Side-chain replacements in a minibinder against a thermonuclease family protein

The site on this target, a thermonuclease family protein from Oscillatoriales, posed a problem of mixed chemistry. Along a mostly helical surface, glutamates and arginines lay beside tyrosine, valine and methionine, so a binder had to cover nonpolar groups while leaving the nearby charges paired or in water.

Target sequence: MNIQRVLSGQTLEVAAVQNQADSNIKVQLIGVSAPDLRQRPWGELAKERLQEMIGEKPVLLESDLEPKDQFDRQLAYVWQDGKLLNEQVLREGLALFRPRSLNRKYDERLERAQEYARVMGLGIWNPDQALRLPPEQFRQQYR

Starting 79-residue binder: SPLSPEEALERFIERLERIAREYAAGRDREGLLEEARRLFRGAGGILAYARQRGLVAPETFARFKEVAEEVFAYLDEAD

The predicted pose of the binder on its target:
């Protein structure tokens, strides 16, 4: 599927019909809790980096046991060239791993990616630029 | 007695180097990977903090990164 744009470090917009924006659907990366766009600098950096990873190449979407959340957004593992982008975002320290009770197919892999970023001090794990609030807590506090 | 941050990092590196050697030799791979997971969980972000605060030499942290990359690659192969 072709990506129309990246909305954040955890959300993509894909076209159901090419070049028709009215057909676009939002896809959330399973297991990824990216900084809110208002959480500087990481919100914008995570979005920009995910856009760079994808470029103009198509992606493969894989569902787990719960294909949609309670807001009817599609949940997916996003693959490109044999790489799991959910994992890559975490491995670069651009988001927190957020396990879900039913969508756990790649949880060990995703958790290890976060551990790598944390141990290496990458992105949000950089002590001088660490994320101050978890993204969900930020959204709750600044709703 | 407590180790300095540099001594603690050097000991951590030595443990990872042993894991890498024994894994490459084919000895007790599952046990070695479990030990590696425990080591990384215990270290957490403290190593990056110590490096940023100048408590460990850049060269020592570079050695850590190199062996940690190898051990993480073995963890990835096992999945």

All structures and binding effects were computed with a model, not measured. In the starting design, helices 2 and 3 of the binder faced the target, chiefly along the helix running through target E108 to M120.

1. K65F, in binder helix 3, lowered predicted affinity sharply. The lysine had rested against target M120, whereas the variant could not be placed on the target with confidence. A flexible chain may have fitted beside the methionine where a rigid ring could not.

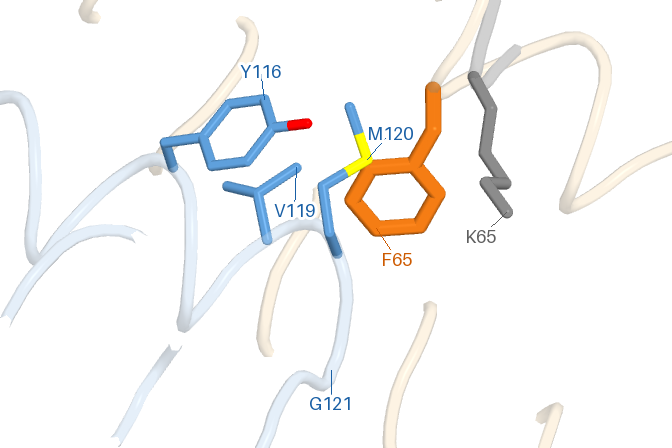
K65F laid onto the earlier pose near target Y116, V119 and M120, with the old side chain gray, the new one orange and target residues blue. In every panel, a dashed line is a polar contact in that particular model; the text goes by what most predictions agree on, which may be fewer bonds.

2. With R41Y in helix 2, predicted affinity stayed about level with the start. The arginine had only grazed target E115 and R118. The tyrosine made a backbone hydrogen bond with E115, which brought no evident advantage, and it was not kept.

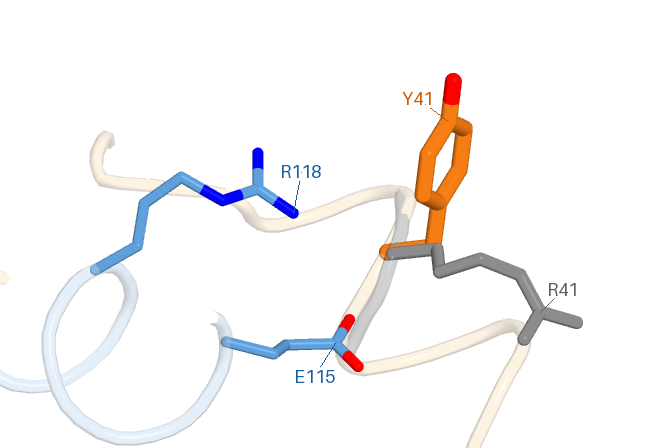
R41Y beside target E115 and R118.

3. G45Y, also in helix 2, left predicted affinity essentially unchanged. The glycine had just reached target R118, and the tyrosine found no lasting partner. Binder Y49 also came away from target P127, suggesting that this contact was dispensable.

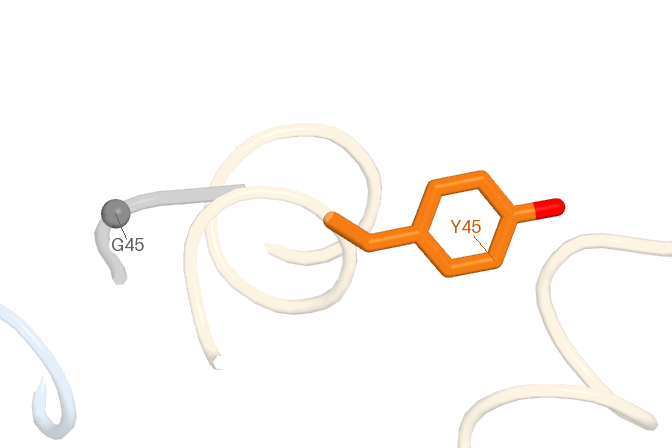
G45Y, with the old binder laid onto the new pose and no target residue near enough to draw.

4. Predicted affinity fell with F40Y in helix 2. The ring still lay against target V119 and added a backbone hydrogen bond with target R118, as did binder R41. However, binder E69 lost its salt bridge to target R91, and binder R37 came near the like charge of target R112. Accommodating the hydroxyl may have shifted the interface at the expense of its charge pairing.

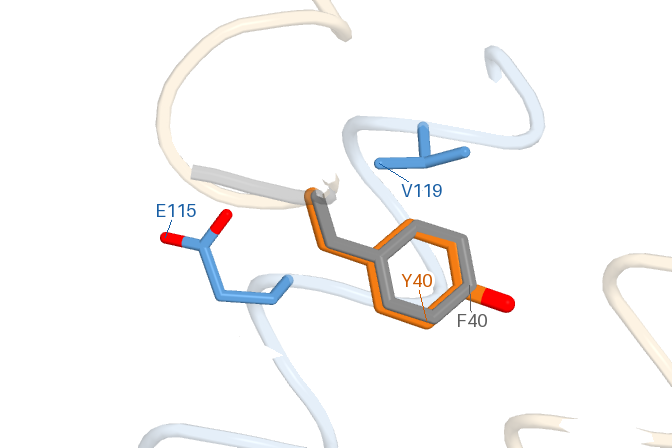
F40Y with target E115 and V119.

5. D79Y, at the binder's C-terminus, made little difference to predicted affinity. The aspartate had paired with target R112 while sitting near the negative charge of target E108, and the tyrosine merely brushed both. Binder D76 gained a salt bridge to target R91. The electrostatic gains and losses plausibly cancelled.

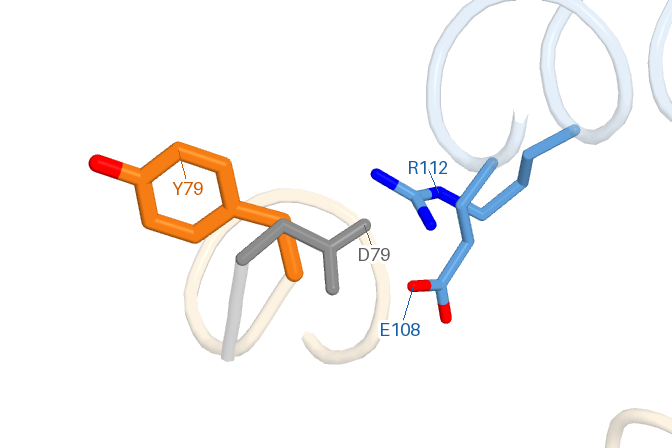
D79Y near target E108 and R112.

6. A68K in helix 3 brought a large fall in predicted affinity. The alanine had lightly touched target M120, and the variant had no reliable bound arrangement. A long, charged side chain was probably hard to accommodate so near a nonpolar surface.

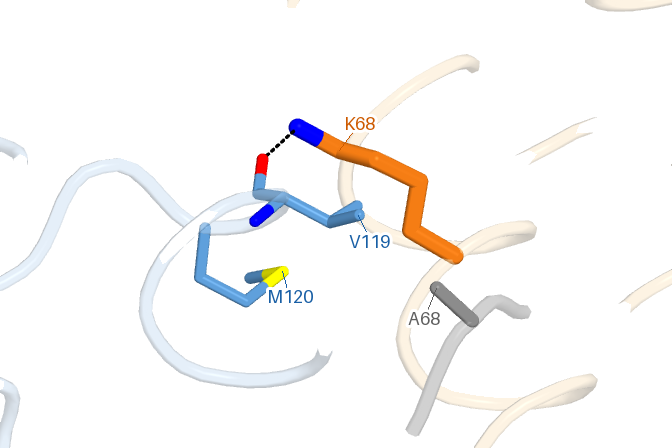
A68K beside target V119 and M120.

7. Predicted affinity held steady with R41K. Where arginine had skimmed target E115 and R118, lysine formed a salt bridge with target E111. Any benefit may have been offset as binder R37 approached target R112 and binder Y49 left target P127.

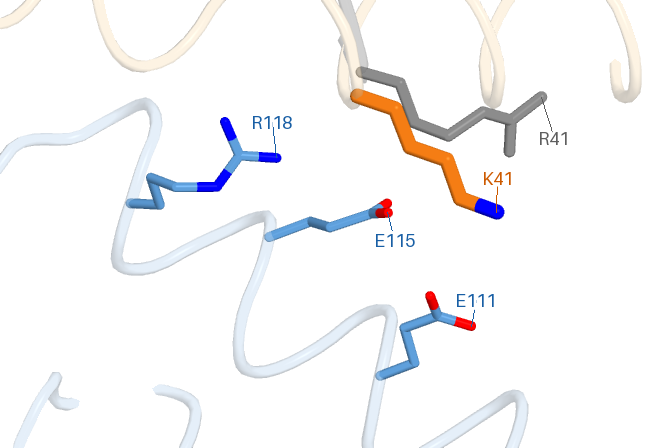
R41K with target E111, E115 and R118.

8. F72I in helix 3 sent predicted affinity steeply down. The phenylalanine had lain against target R112 and Y116, and with isoleucine no dependable complex emerged. A shorter, branched side chain presumably could not replace the flat ring face, which suits both arginine and tyrosine.

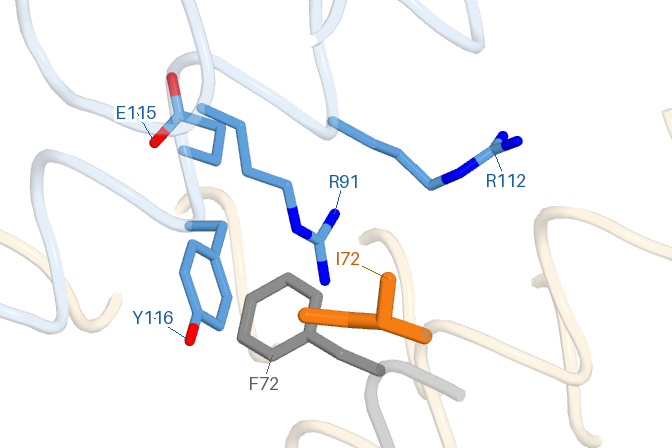
F72I among target R91, R112, E115 and Y116.

9. With F72L, predicted affinity fell far below that of the starting design, still the best design so far. The binder's position became uncertain without the ring against target R112 and Y116. Leucine is hydrophobic and suits helices, so those properties alone seemed insufficient here.

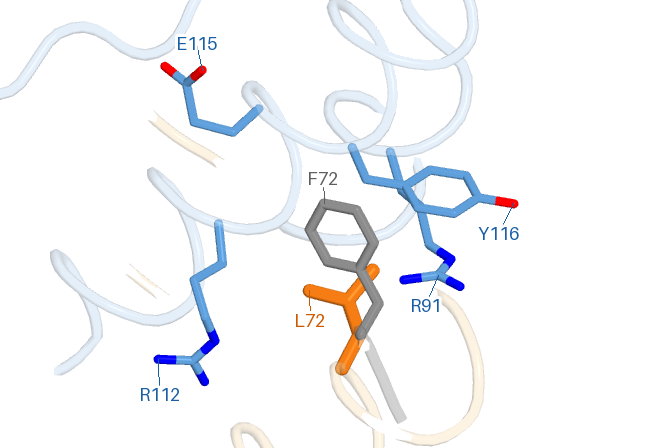
F72L among target R91, R112, E115 and Y116.

10. R37K in helix 2 raised predicted affinity, and this variant became the best design so far. The arginine had formed a salt bridge with target E108, while the lysine made only glancing contact with it. The contacts did not explain the gain. Subsequent variants were built on this design.

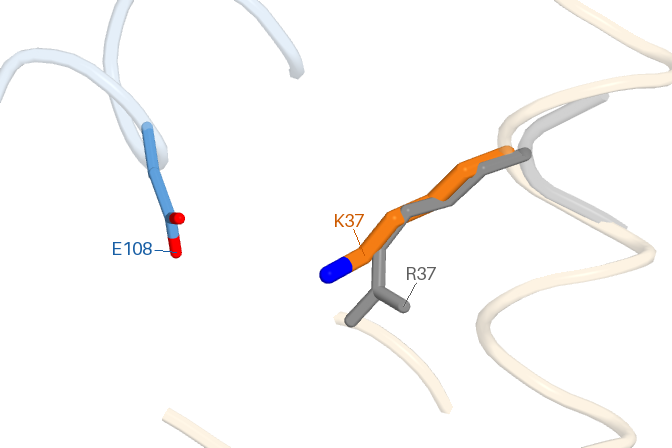
R37K beside target E108.

11. Predicted affinity dropped heavily with L75Q in helix 3. The leucine had leaned on target R112, and the variant's placement was unreliable. Arginine has a hydrocarbon stem beneath its charged tip, which leucine probably covered better than a polar amide could.

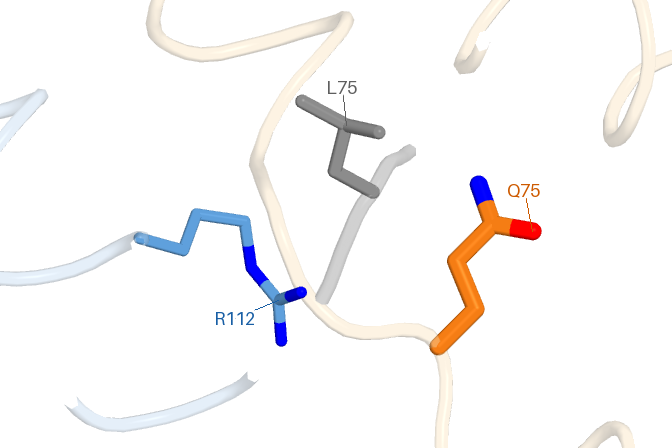
L75Q laid onto the earlier pose beside target R112.

12. F72M caused a steep fall in predicted affinity. In the best design so far, the ring touched target R112, E115, Y116 and V119, but methionine held only Y116. Binder F61 and F64 settled against target M120 as binder E69 left it, a rearrangement that apparently did not make up for the ring's broad coverage.

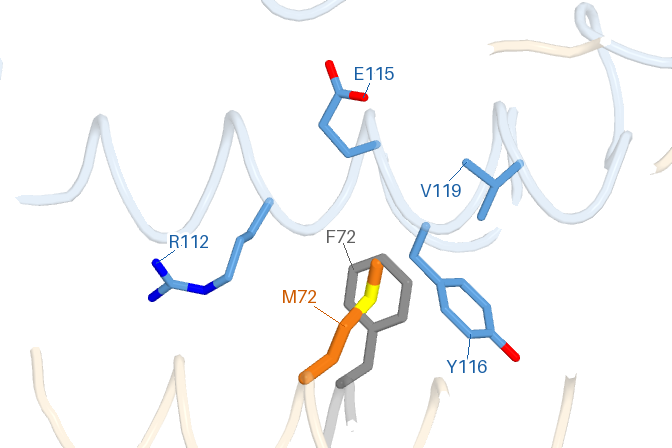
F72M with target R112, E115, Y116 and V119.

13. Under F72S, predicted affinity fell a long way, and no trustworthy bound structure was obtained. Small, polar serine offered little to replace the ring's contacts with target R112, E115, Y116 and V119. Together, the replacements at this position suggested a need for phenylalanine's size and flat shape.

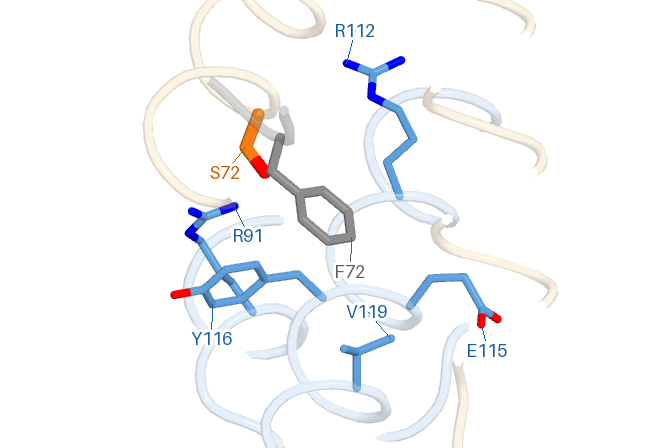
F72S among target R91, R112, E115, Y116 and V119.

14. R41E lowered predicted affinity. Faint contacts with target E111, E115 and R118 gave way to a backbone hydrogen bond with E115, and binder F72 lost touch with target V119. Since tyrosine and lysine had been tolerated in the starting design, the likely difficulty was a negative charge near the target's glutamates.

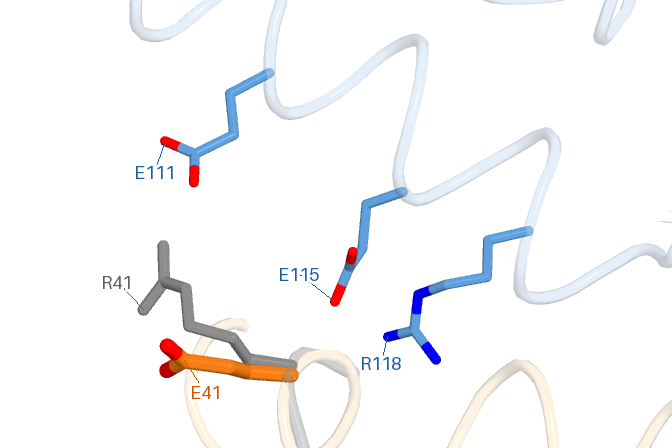
R41E near target E111, E115 and R118.

15. Predicted affinity declined with K37Y, although the tyrosine exchanged a marginal contact with target E108 for a hydrogen bond to target E111. A positive charge may have suited this acidic stretch better, though charge alone could not explain why lysine had outperformed arginine. K37 was retained.

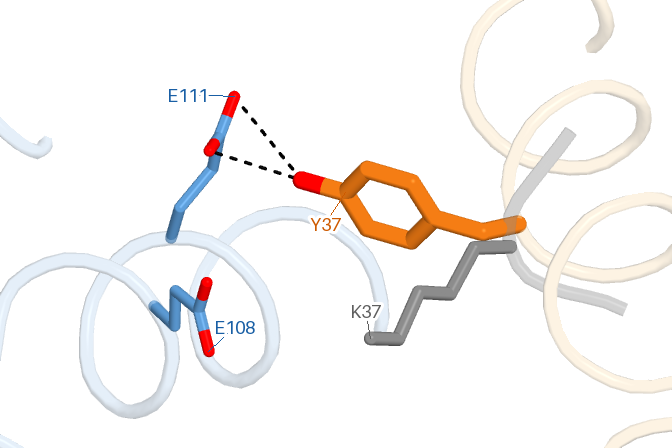
K37Y with target E108 and E111.

16. Q52M in helix 2 left predicted affinity about where it was. The glutamine had touched target P127 and D128 and hydrogen-bonded to the latter, whereas methionine kept only the proline contact. The hydrogen bond therefore seemed to contribute little, perhaps because water could substitute for it. Q52 stayed.

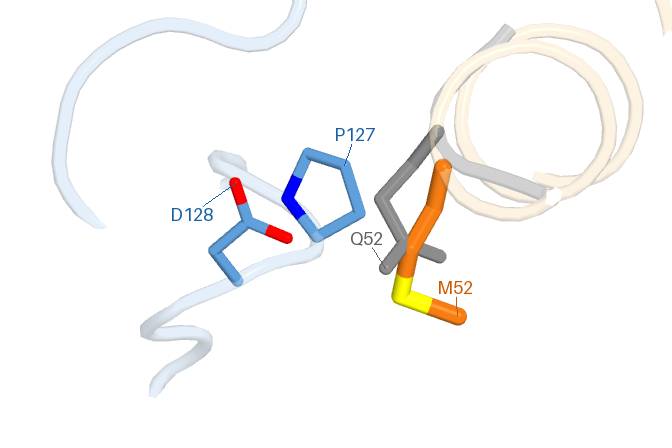
Q52M beside target P127 and D128.

17. With E69P in helix 3, predicted affinity fell. Proline still rested against target Y116 and M120, but lacked the glutamate's salt bridge to target R91 and hydrogen bond to Y116. Those losses, possibly with strain from proline in a helix, appeared to outweigh a new contact between binder R51 and target P127.

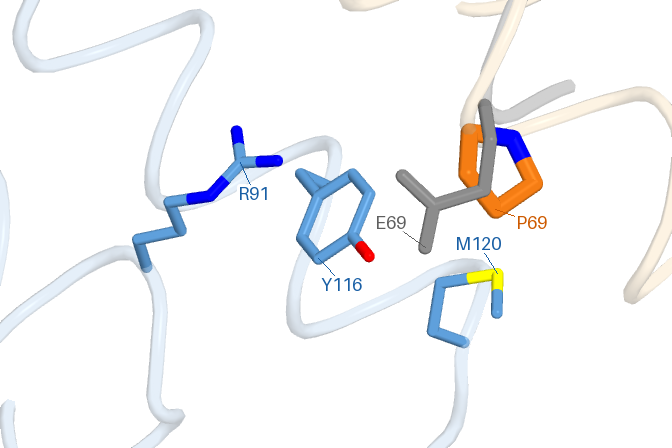
E69P with target R91, Y116 and M120.

18. Predicted affinity rose with G44L in helix 2, which joined R37K in the best design so far. Glycine had scarcely reached target R118 and V119, while leucine sat against both. Binder L47 also met V119, and binder R51 hydrogen-bonded to that valine's backbone and touched target G121. The leucine probably filled a gap over nonpolar surface, and may also have steadied the helix.

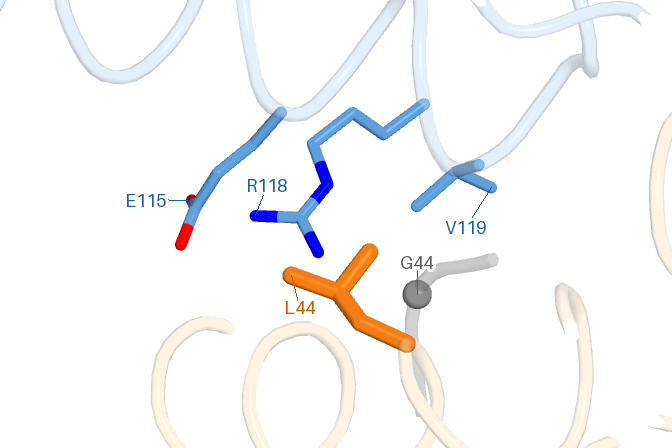
G44L beside target E115, R118 and V119.

19. A48L, one turn further along helix 2, cut predicted affinity sharply and was not kept. The alanine had had no persistent target contact, and the leucine only skimmed target R118, V119, G121 and P127. The contacts just gained by binder L47 and R51 disappeared, suggesting that the extra bulk held the helix away from the target.

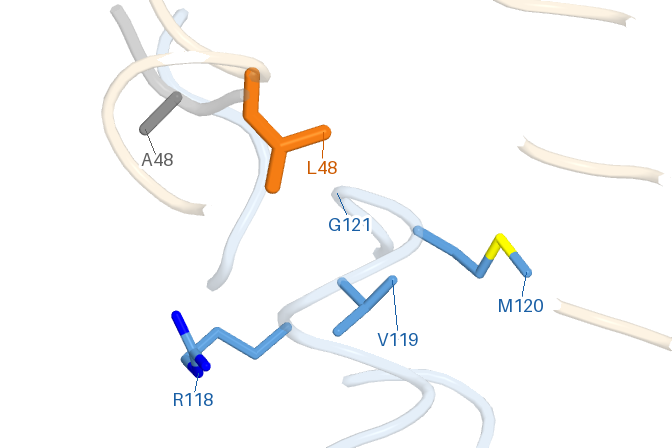
A48L near target R118, V119, G121 and P127, with the old binder laid onto the new pose.

The best design overall was R37K+G44L, with a confidently modelled interface and a predicted affinity far above that of the start.

Final sequence: SPLSPEEALERFIERLERIAREYAAGRDREGLLEEAKRLFRGALGILAYARQRGLVAPETFARFKEVAEEVFAYLDEAD

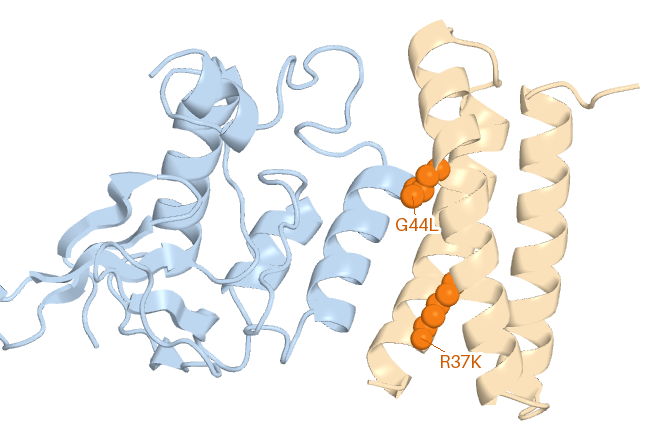
The whole final complex, with the target pale blue, the binder pale orange and the side chains of R37K+G44L as orange spheres.

The predictions favored nonpolar packing along the target helix, bordered by complementary charges. On binder helix 3, that meant phenylalanine at 72 across target R112, E115, Y116 and V119, leucine at 75 on R112, and lysine over phenylalanine at 65 beside target M120. Glutamate at 69 engaged target R91 and Y116, and binder D76, never varied, paired with target R91 and R112.

On helix 2, they favored phenylalanine at 40 and leucine at 44 against target V119, with lysine at 37 near target E108 and room for binder R51 to reach the target backbone. Binder positions 45, 52 and 79 tolerated the replacements tried, as did 41 except for glutamate. The changes to avoid, by these predictions, were losing the ring at 72, replacing the small alanines with leucine at 48 or lysine at 68, adding polarity at 40 or 75, and placing tyrosine at 37 or proline at 69.